Mutating a nanobody against acyl carrier protein

The target is an acyl carrier protein from Bacillota: MQEFFEIVRKILAEQLSRDESEITMESTFEELEADSIDIVEMIMALEDIYNLEFPEDDLEDYSNLGDLVKALYEYLQQVQK

The starting binder is a nanobody of 124 residues: EVQLVESGGGLVKPGGSLRLSCAASGFKFKISTMAWFRQAPGKEREFVSAIDFRGNTLYADSVKGRFTISRDNAKNSLYLQMNSLRAEDTAVYYCAAAKTYRLRPLGPEDVKYWGQGTLVTVSS

Modelled complex:
């Protein structure tokens, strides 16, 4: 989990031109000024890193980063066993 | 409520052109990978073309160079310009929204929303 969140933090910081320290598990996409396209771009970047596709519909509808990160991590645990 | 409504189908002679439209509502069109499929009588529904949220396009080999997919996110609309039509292009054409954001050839199982279809007949 912790390593996965660090990867997410780096991707999002680069995409949004923010310092990594501004991004936490409690952050909202509204606070970060991220829209649905930004979220989809982040998800696709993660898919490229792990060479997989996340199966959940409406992943771009999350408002809270931590909730999205938890959902993605649970899927990673399932397929990496 | 999700709706995909196709229009622009009809009868055309070989070598002719048609432009199909698909009006979308009830989902986030601008981030979706959108596609056209077609189904000829007695055949399975087949992939024709797709366009992703970045505007990148993909075509089945049978239509490449003749068909052009495009989208207008302000109008929530998908288009298919069909040129140099052949008898083999006769089919019901379906607007489709894919499950994935990615641009790739799609099967029917990769589609989350379908339109009702519009008939294109290419005949002398």
């Amino acid at each position: 989990m912790q390593e996965f969140f660090e990867i997410v933090r780096k991707i999002l910081a680069e995409q949004l031109s923010r310092d990594e320290s501004e991004i936490t598990m409690e952050s909202t996409f509204e606070e970060l000024e991220a829209d649905s396209i930004d979220i989809v771009e982040m998800i696709m970047a993660l898919e490229d890193i792990y060479n997989l596709e996340f199966p959940e519909d409406d992943l771009e509808d999350y408002s809270n980063l931590g909730d999205l990160v938890k959902a993605l991590y649970e899927y990673l645990q399932q397929v990496q066993k | 409520e999700v709706q995909l409504v196709e229009s622009g189908g009809g009868l055309v002679k070989p070598g002719g052109s048609l432009r199909l439209s698909c009006a979308a509502s009830g989902f986030k069109f601008k981030i979706s990978t959108m596609a056209w499929f077609r189904q000829a009588p007695g055949k399975e529904r087949e992939f024709v073309s797709a366009i992703d949220f970045r505007g990148n396009t993909l075509y089945a080999d049978s239509v490449k160079g003749r068909f052009t997919i495009s989208r207008d996110n302000a109008k929530n609309s998908l288009y298919l310009q069909m040129n140099s039509l052949r008898a083999e292009d006769t089919a019901v054409y379906y607007c489709a929204a894919a499950k994935t954001y990615r641009l790739r050839p799609l099967g029917p199982e990769d589609v989350k929303y379908w339109g009702q279809g519009t008939l294109v007949t290419v005949s002398s």

The site is a hydrophobic patch with an acidic border. Target residues I37, V40, I43 and M44 form the patch along a helix, with S36 at one end and E41, E47, D48, E53, D57, D58, E60 and D61 around it. Numbering is sequential along each chain and follows no antibody scheme.

The nanobody uses all three binding loops. In CDR1, K28 pairs with target D61, and I31 rests on the patch. In CDR2, F53 covers more of the patch, and R54 pairs with target E41. CDR3 adds Y101, R102 and R104. All structures here are modeled, and each binding outcome is a prediction drawn from them, not a measurement. Each mutant is made from, and compared with, the best design so far, called the incumbent.

R102->E, in CDR3, reduces predicted binding. The arginine forms salt bridges with target E47 and D48, lies against M44 and E53, and hydrogen bonds to the M44 backbone. Glutamate would bring a negative charge among those acids, a plausible source of repulsion, though the mutant cannot be placed reliably on the target.

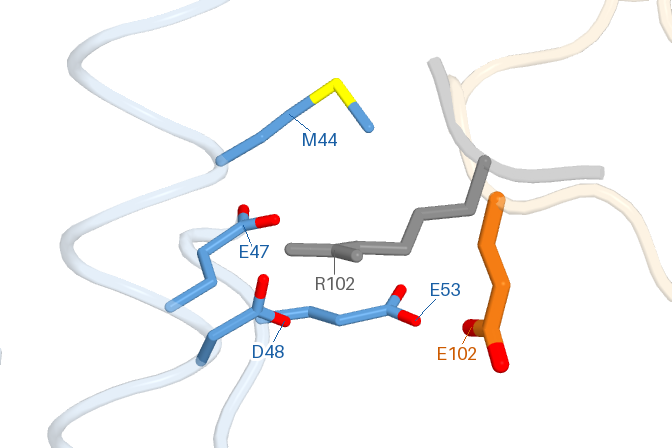
R102->E beside target M44, E47, D48 and E53, with the old side chain in gray, the new one in orange and target residues in blue. Each close-up shows one of several predicted models, with close polar atoms joined by dashes; a bond that most other predictions lack is treated as absent in the text.

R102->L has a strongly negative predicted effect. Leucine could in principle suit target M44, but it cannot replace the salt bridges or the hydrogen bond. The modeled complex is again too uncertain to show what the new side chain touches.

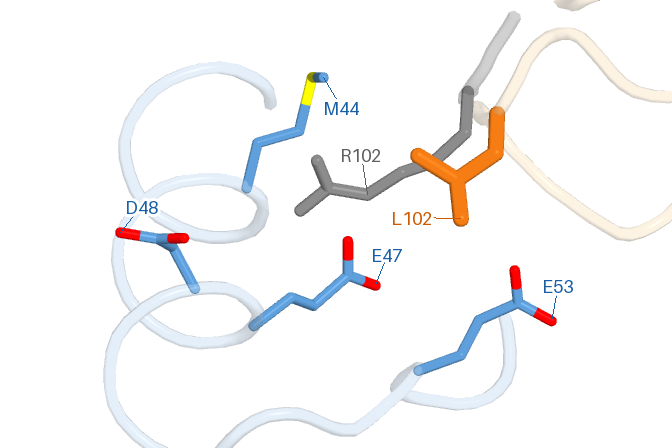
R102->L with target M44, E47, D48 and E53.

Y101->F/R102->W is expected to hurt badly. Phenylalanine lacks the hydroxyl that lets binder Y101 hydrogen bond to target E60, and tryptophan has no charge to offer E47 and D48. No dependable binding arrangement emerges, and the cost cannot be divided between the two mutations.

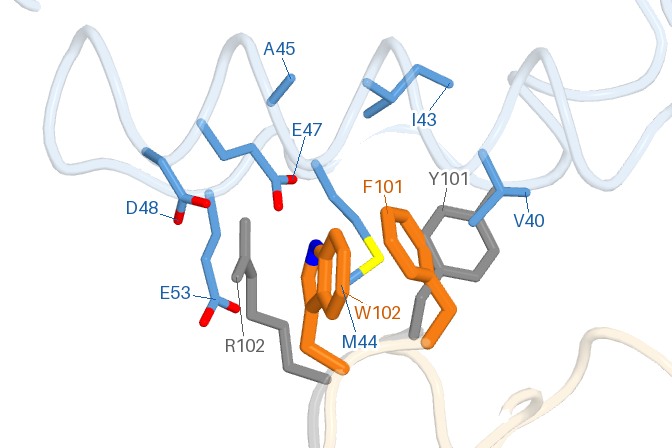
Y101->F/R102->W with target V40, I43, M44, E47, D48 and E53.

With I31->T in CDR1, predicted binding is improved. Threonine keeps the isoleucine's contacts with target S36, I37, V40 and E60 and adds a hydrogen bond to E60. A small branched side chain with a hydroxyl seems well suited to this boundary between greasy and acidic surface. Elsewhere, binder T100 gains a hydrogen bond to target E53, and Y101 settles against target I43 and E60. This mutant becomes the incumbent.

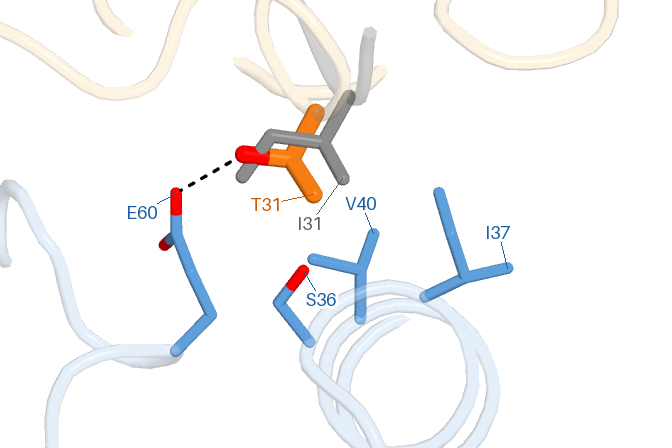
I31->T with target S36, I37, V40 and E60.

F53->N/Y101->W sharply reduces predicted binding. Binder F53 spans target I37, V40, E41 and M44, whereas asparagine only grazes the first two. Tryptophan still covers the patch but lacks the tyrosine's hydrogen bonds to target E60 and the L59 backbone. Either loss could matter.

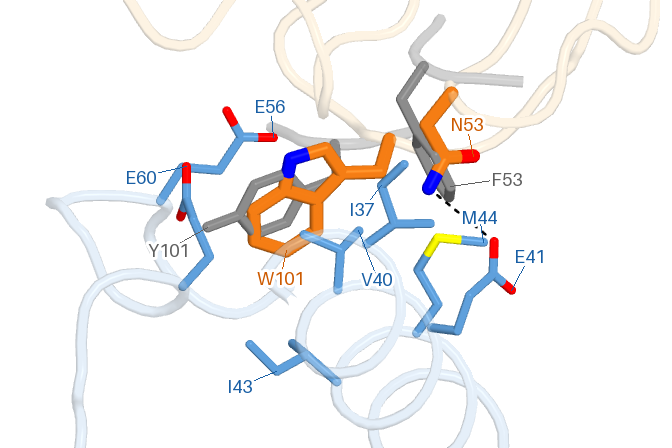
F53->N/Y101->W with target I37, V40, E41, I43, M44, E56 and E60.

The predicted effect of F53->I/K99->M is negative. Isoleucine is hydrophobic but reaches only target V40, leaving much of the ring's former footprint uncovered. In CDR3, where K99 has no stable contact, methionine gains a hydrogen bond from its backbone to that of target E56. That gain apparently falls short of offsetting the lost packing.

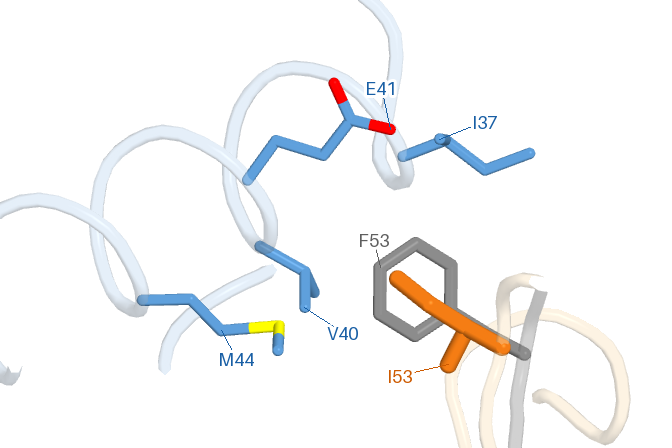
The F53->I mutation with target I37, V40, E41 and M44.

R104->Y, further along CDR3, is expected to hurt. A salt bridge with target E53 gives way to a glancing contact. Binder Y101 also loses its packing against target I43, and R102 against target E53, which suggests that the charge pair helps seat the whole loop.

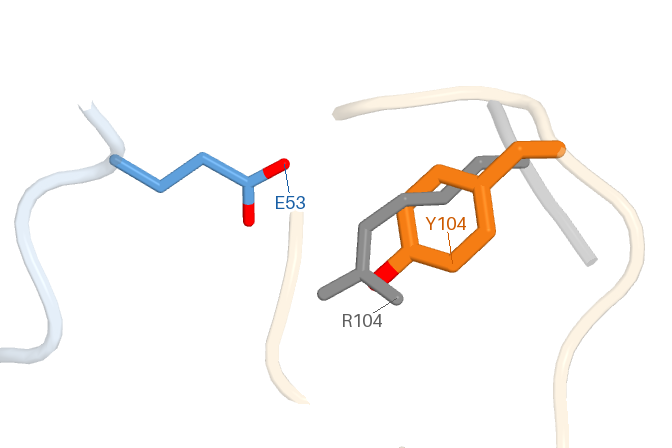
R104->Y with target E53.

For R54->H/R102->N, predicted binding is greatly reduced. Histidine holds target E41 by a hydrogen bond in place of a salt bridge, and asparagine trades the whole R102 network for a hydrogen bond to target E53. Removing two positive charges from such an acidic interface is the likely problem.

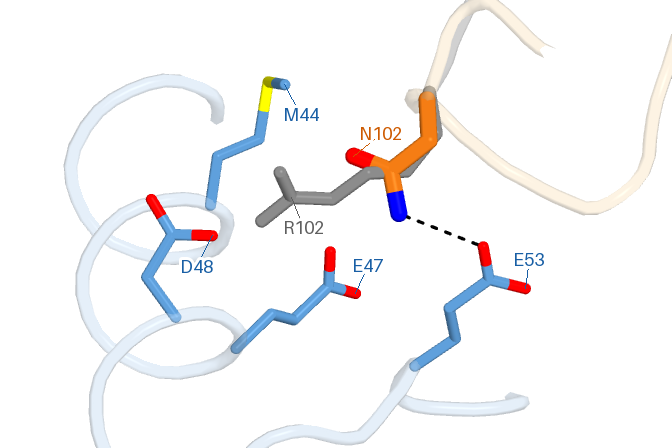
The R102->N mutation with target M44, E47, D48 and E53.

K30->T, in CDR1, leaves predicted binding essentially unchanged. Lysine only brushes target S36 and I37, and threonine brushes I37, so there seems little to lose or gain. The incumbent keeps K30.

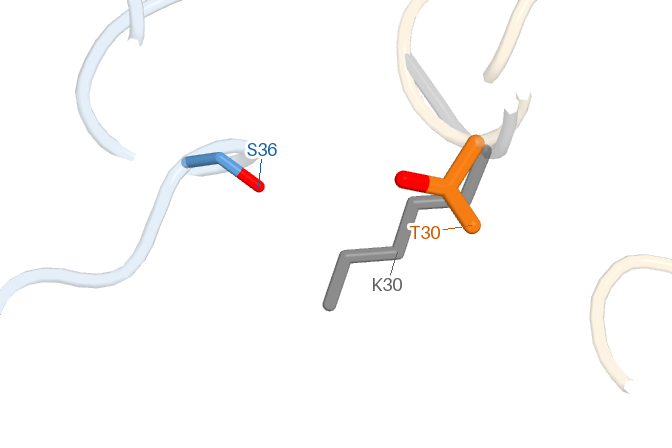
K30->T with target S36.

R102->N on its own reduces predicted binding. Asparagine hydrogen bonds to target E47 and E53, but it is short and neutral, and the salt bridges and M44 contacts disappear. The penalty is milder than with R54->H added, implying that binder R54 contributes too.

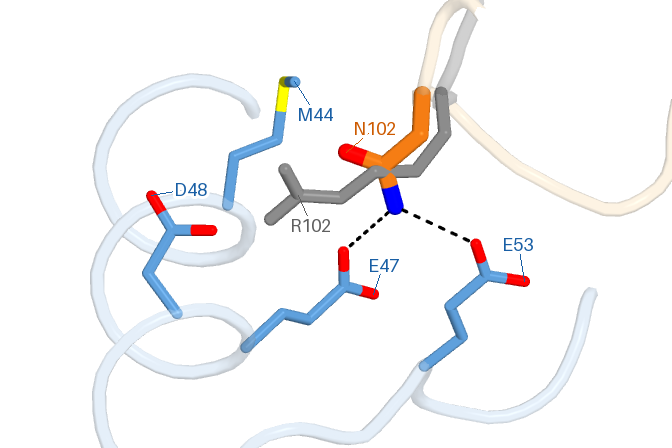
R102->N with target M44, E47, D48 and E53.

F53->M/Y101->L has a negative predicted effect. Methionine retains target V40 and E41 but misses I37 and M44. Leucine stays on the patch without the tyrosine's hydrogen bonds to target L59 and E60. Hydrophobic character alone appears insufficient for this pair of positions.

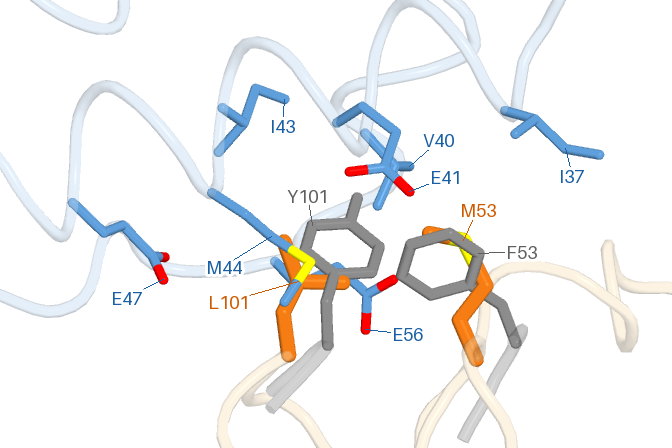
F53->M/Y101->L with target I37, V40, E41, I43, M44 and E56.

Predicted binding is reduced by K28->T/Y101->E. Threonine gives up the salt bridge to target D61 and only skims S36 and E60. Glutamate keeps just V40 of the tyrosine's target partners and puts its charge near the similarly negative E56. Both mutations look unfavorable, though neither is tested alone.

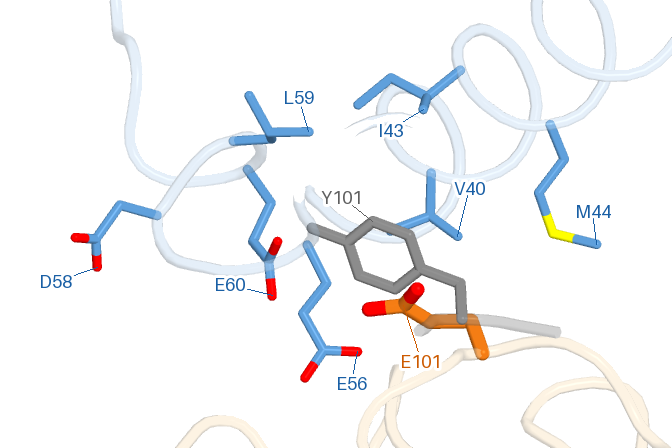
The Y101->E mutation with target V40, I43, M44, E56, L59 and E60.

R102->G is expected to hurt a great deal. With no side chain, the position makes only faint contact with target M44, E47 and E53. The disturbance reaches CDR1, where T31 stops packing against target I37 and E60. New contacts from binder K99, T100 and R104 do not appear to compensate.

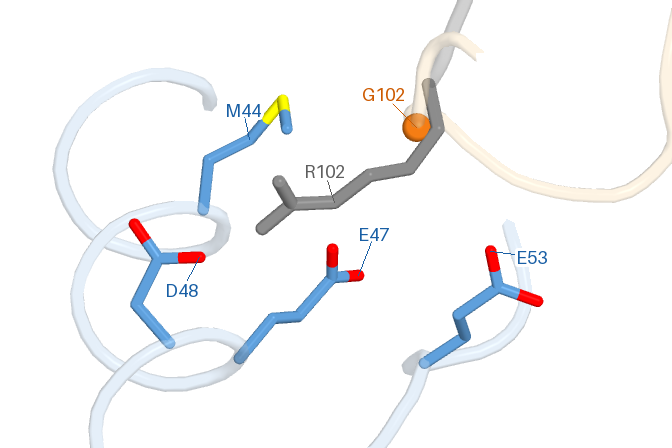
R102->G with target M44, E47, D48 and E53.

K99->P reduces predicted binding. The lysine has no lasting partner and proline hardly reaches target D57, so the cause is probably indirect. Proline restricts the backbone and may reshape CDR3. Consistent with that, binder T100 loses its hydrogen bond to target E53, and Y101 and R102 both lose some packing.

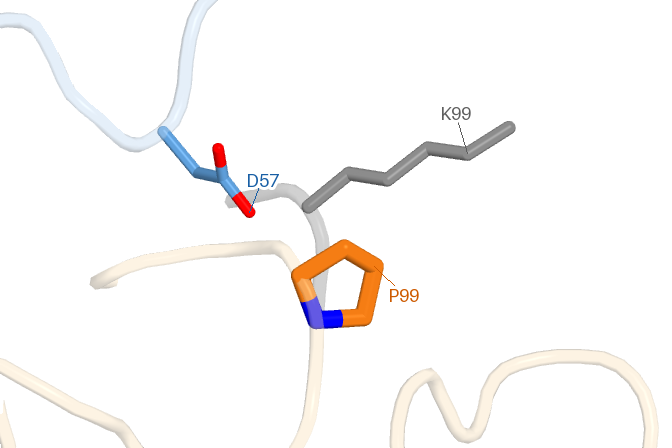
K99->P with target D57.

N56->S/K99->R is expected to help. Binder position 56, in CDR2, makes no consistent contact before or after. Arginine at 99 forms a salt bridge with target D57, while binder K112 now lies against D57 and pairs with target D58. Engaging this acidic loop is the likeliest explanation, although a contribution from the serine cannot be excluded. Both mutations join I31->T in the incumbent.

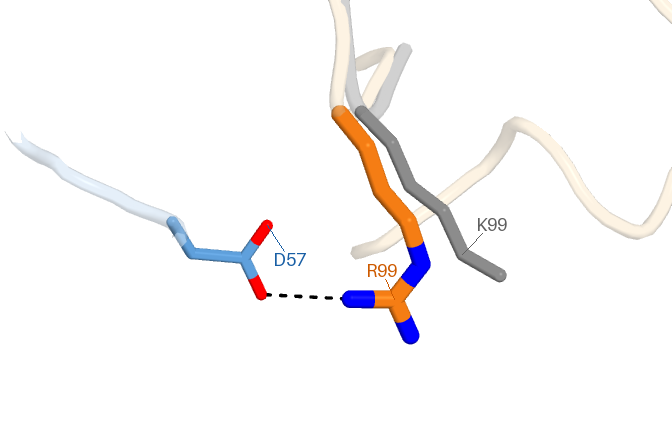
The K99->R mutation with target D57.

With K30->S/R104->Y, the predicted effect is strongly negative. Serine, like lysine, sits at the very edge of target I37, and tyrosine again forfeits the salt bridge with target E53. The drop is larger than for R104->Y on the earlier incumbent, and the contacts do not show why.

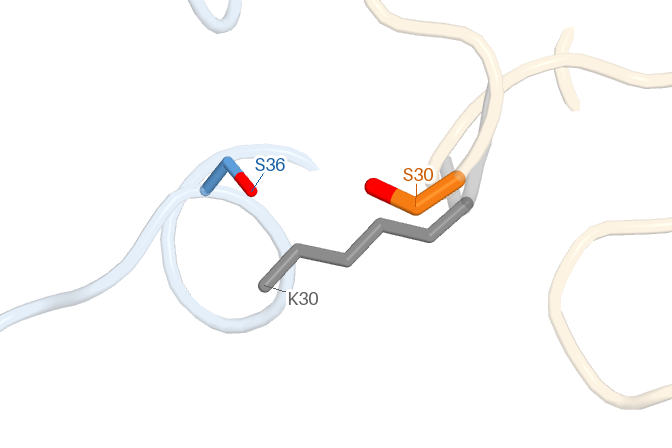
The K30->S mutation with target S36.

F53->Y/R104->E greatly reduces predicted binding. Tyrosine preserves the phenylalanine's packing and adds a hydrogen bond to target E41. Glutamate, however, turns the salt bridge with target E53 into a meeting of like charges. That reversal is the more likely cause, and it leaves the value of the tyrosine unknown.

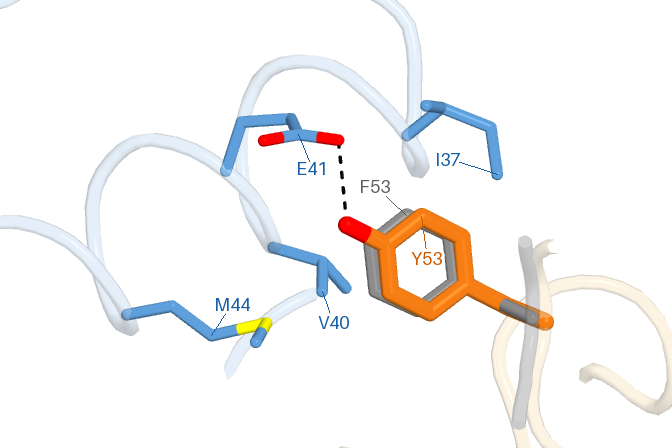
The F53->Y mutation with target I37, V40, E41 and M44.

K30->Y/F53->H improves predicted binding. Tyrosine lies against target S36 and I37, which the lysine scarcely reached. Histidine keeps a ring on target I37 and M44 and, while giving up V40, hydrogen bonds to E41. Binder K28 also gains a hydrogen bond to target S36. Either mutation or both may be responsible, and the pair is carried forward.

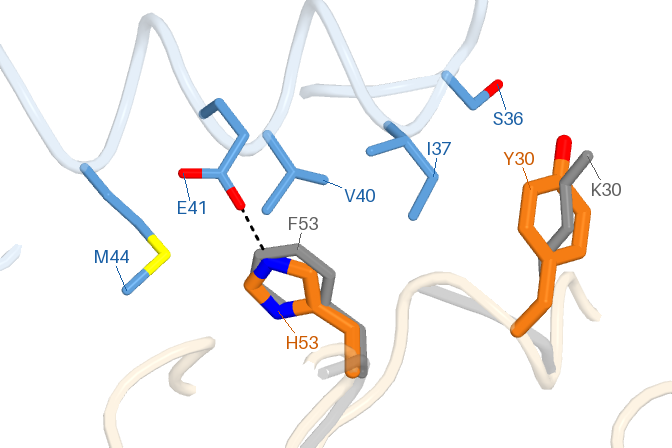
K30->Y/F53->H with target S36, I37, V40, E41 and M44.

K28->R/R102->F is expected to hurt severely. Arginine preserves the charge that pairs with target D61, but phenylalanine cannot form salt bridges with target E47 and D48. The mutant's placement is too uncertain to read contacts from, though the earlier results point to the loss of R102.

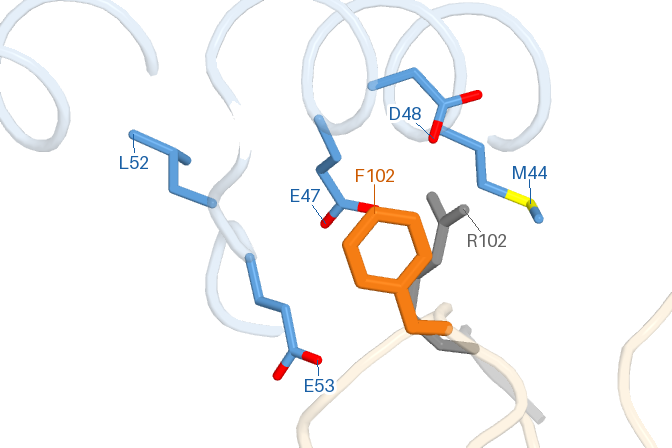
The R102->F mutation with target M44, E47, D48, L52 and E53.

The best design overall carries K30->Y/I31->T/F53->H/N56->S/K99->R. Its predicted binding is greatly improved over the start, and its interface is modeled with confidence.

Its sequence is: EVQLVESGGGLVKPGGSLRLSCAASGFKFYTSTMAWFRQAPGKEREFVSAIDHRGSTLYADSVKGRFTISRDNAKNSLYLQMNSLRAEDTAVYYCAAARTYRLRPLGPEDVKYWGQGTLVTVSS

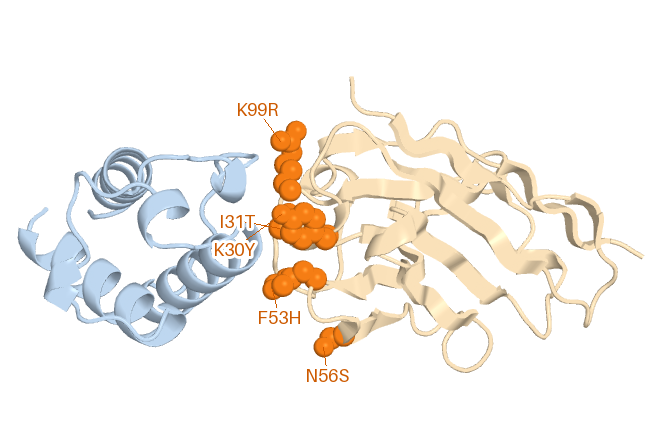
The final complex, with the target in pale blue, the binder in pale orange and the side chains that differ from the start as orange spheres.

Against this target, the predictions favor a binder that covers the hydrophobic helix and meets the surrounding acids with positive charge. The clearest preference is for arginine at 102, which both lies along target M44 and pairs with E47 and D48. Arginine is also favored at 104, facing target E53. Binder R54, R99, K28 and K112 extend the pattern to target E41, D57, D61 and D58 respectively, though the evidence for each is less direct.

Over the patch, the favored side chains combine packing with a polar group. Threonine at 31 and tyrosine at 101 both hydrogen bond to target E60. Histidine at 53 does the same for target E41, and is favored in combination with a tyrosine at 30 that reaches target S36 and I37. The predictions argue against introducing acids at 101, 102 or 104, trading salt-bridging arginines for neutral residues, and putting proline at 99. Every mutant that removes the ring at 53 or 101 also has reduced predicted binding, although each carries a second mutation.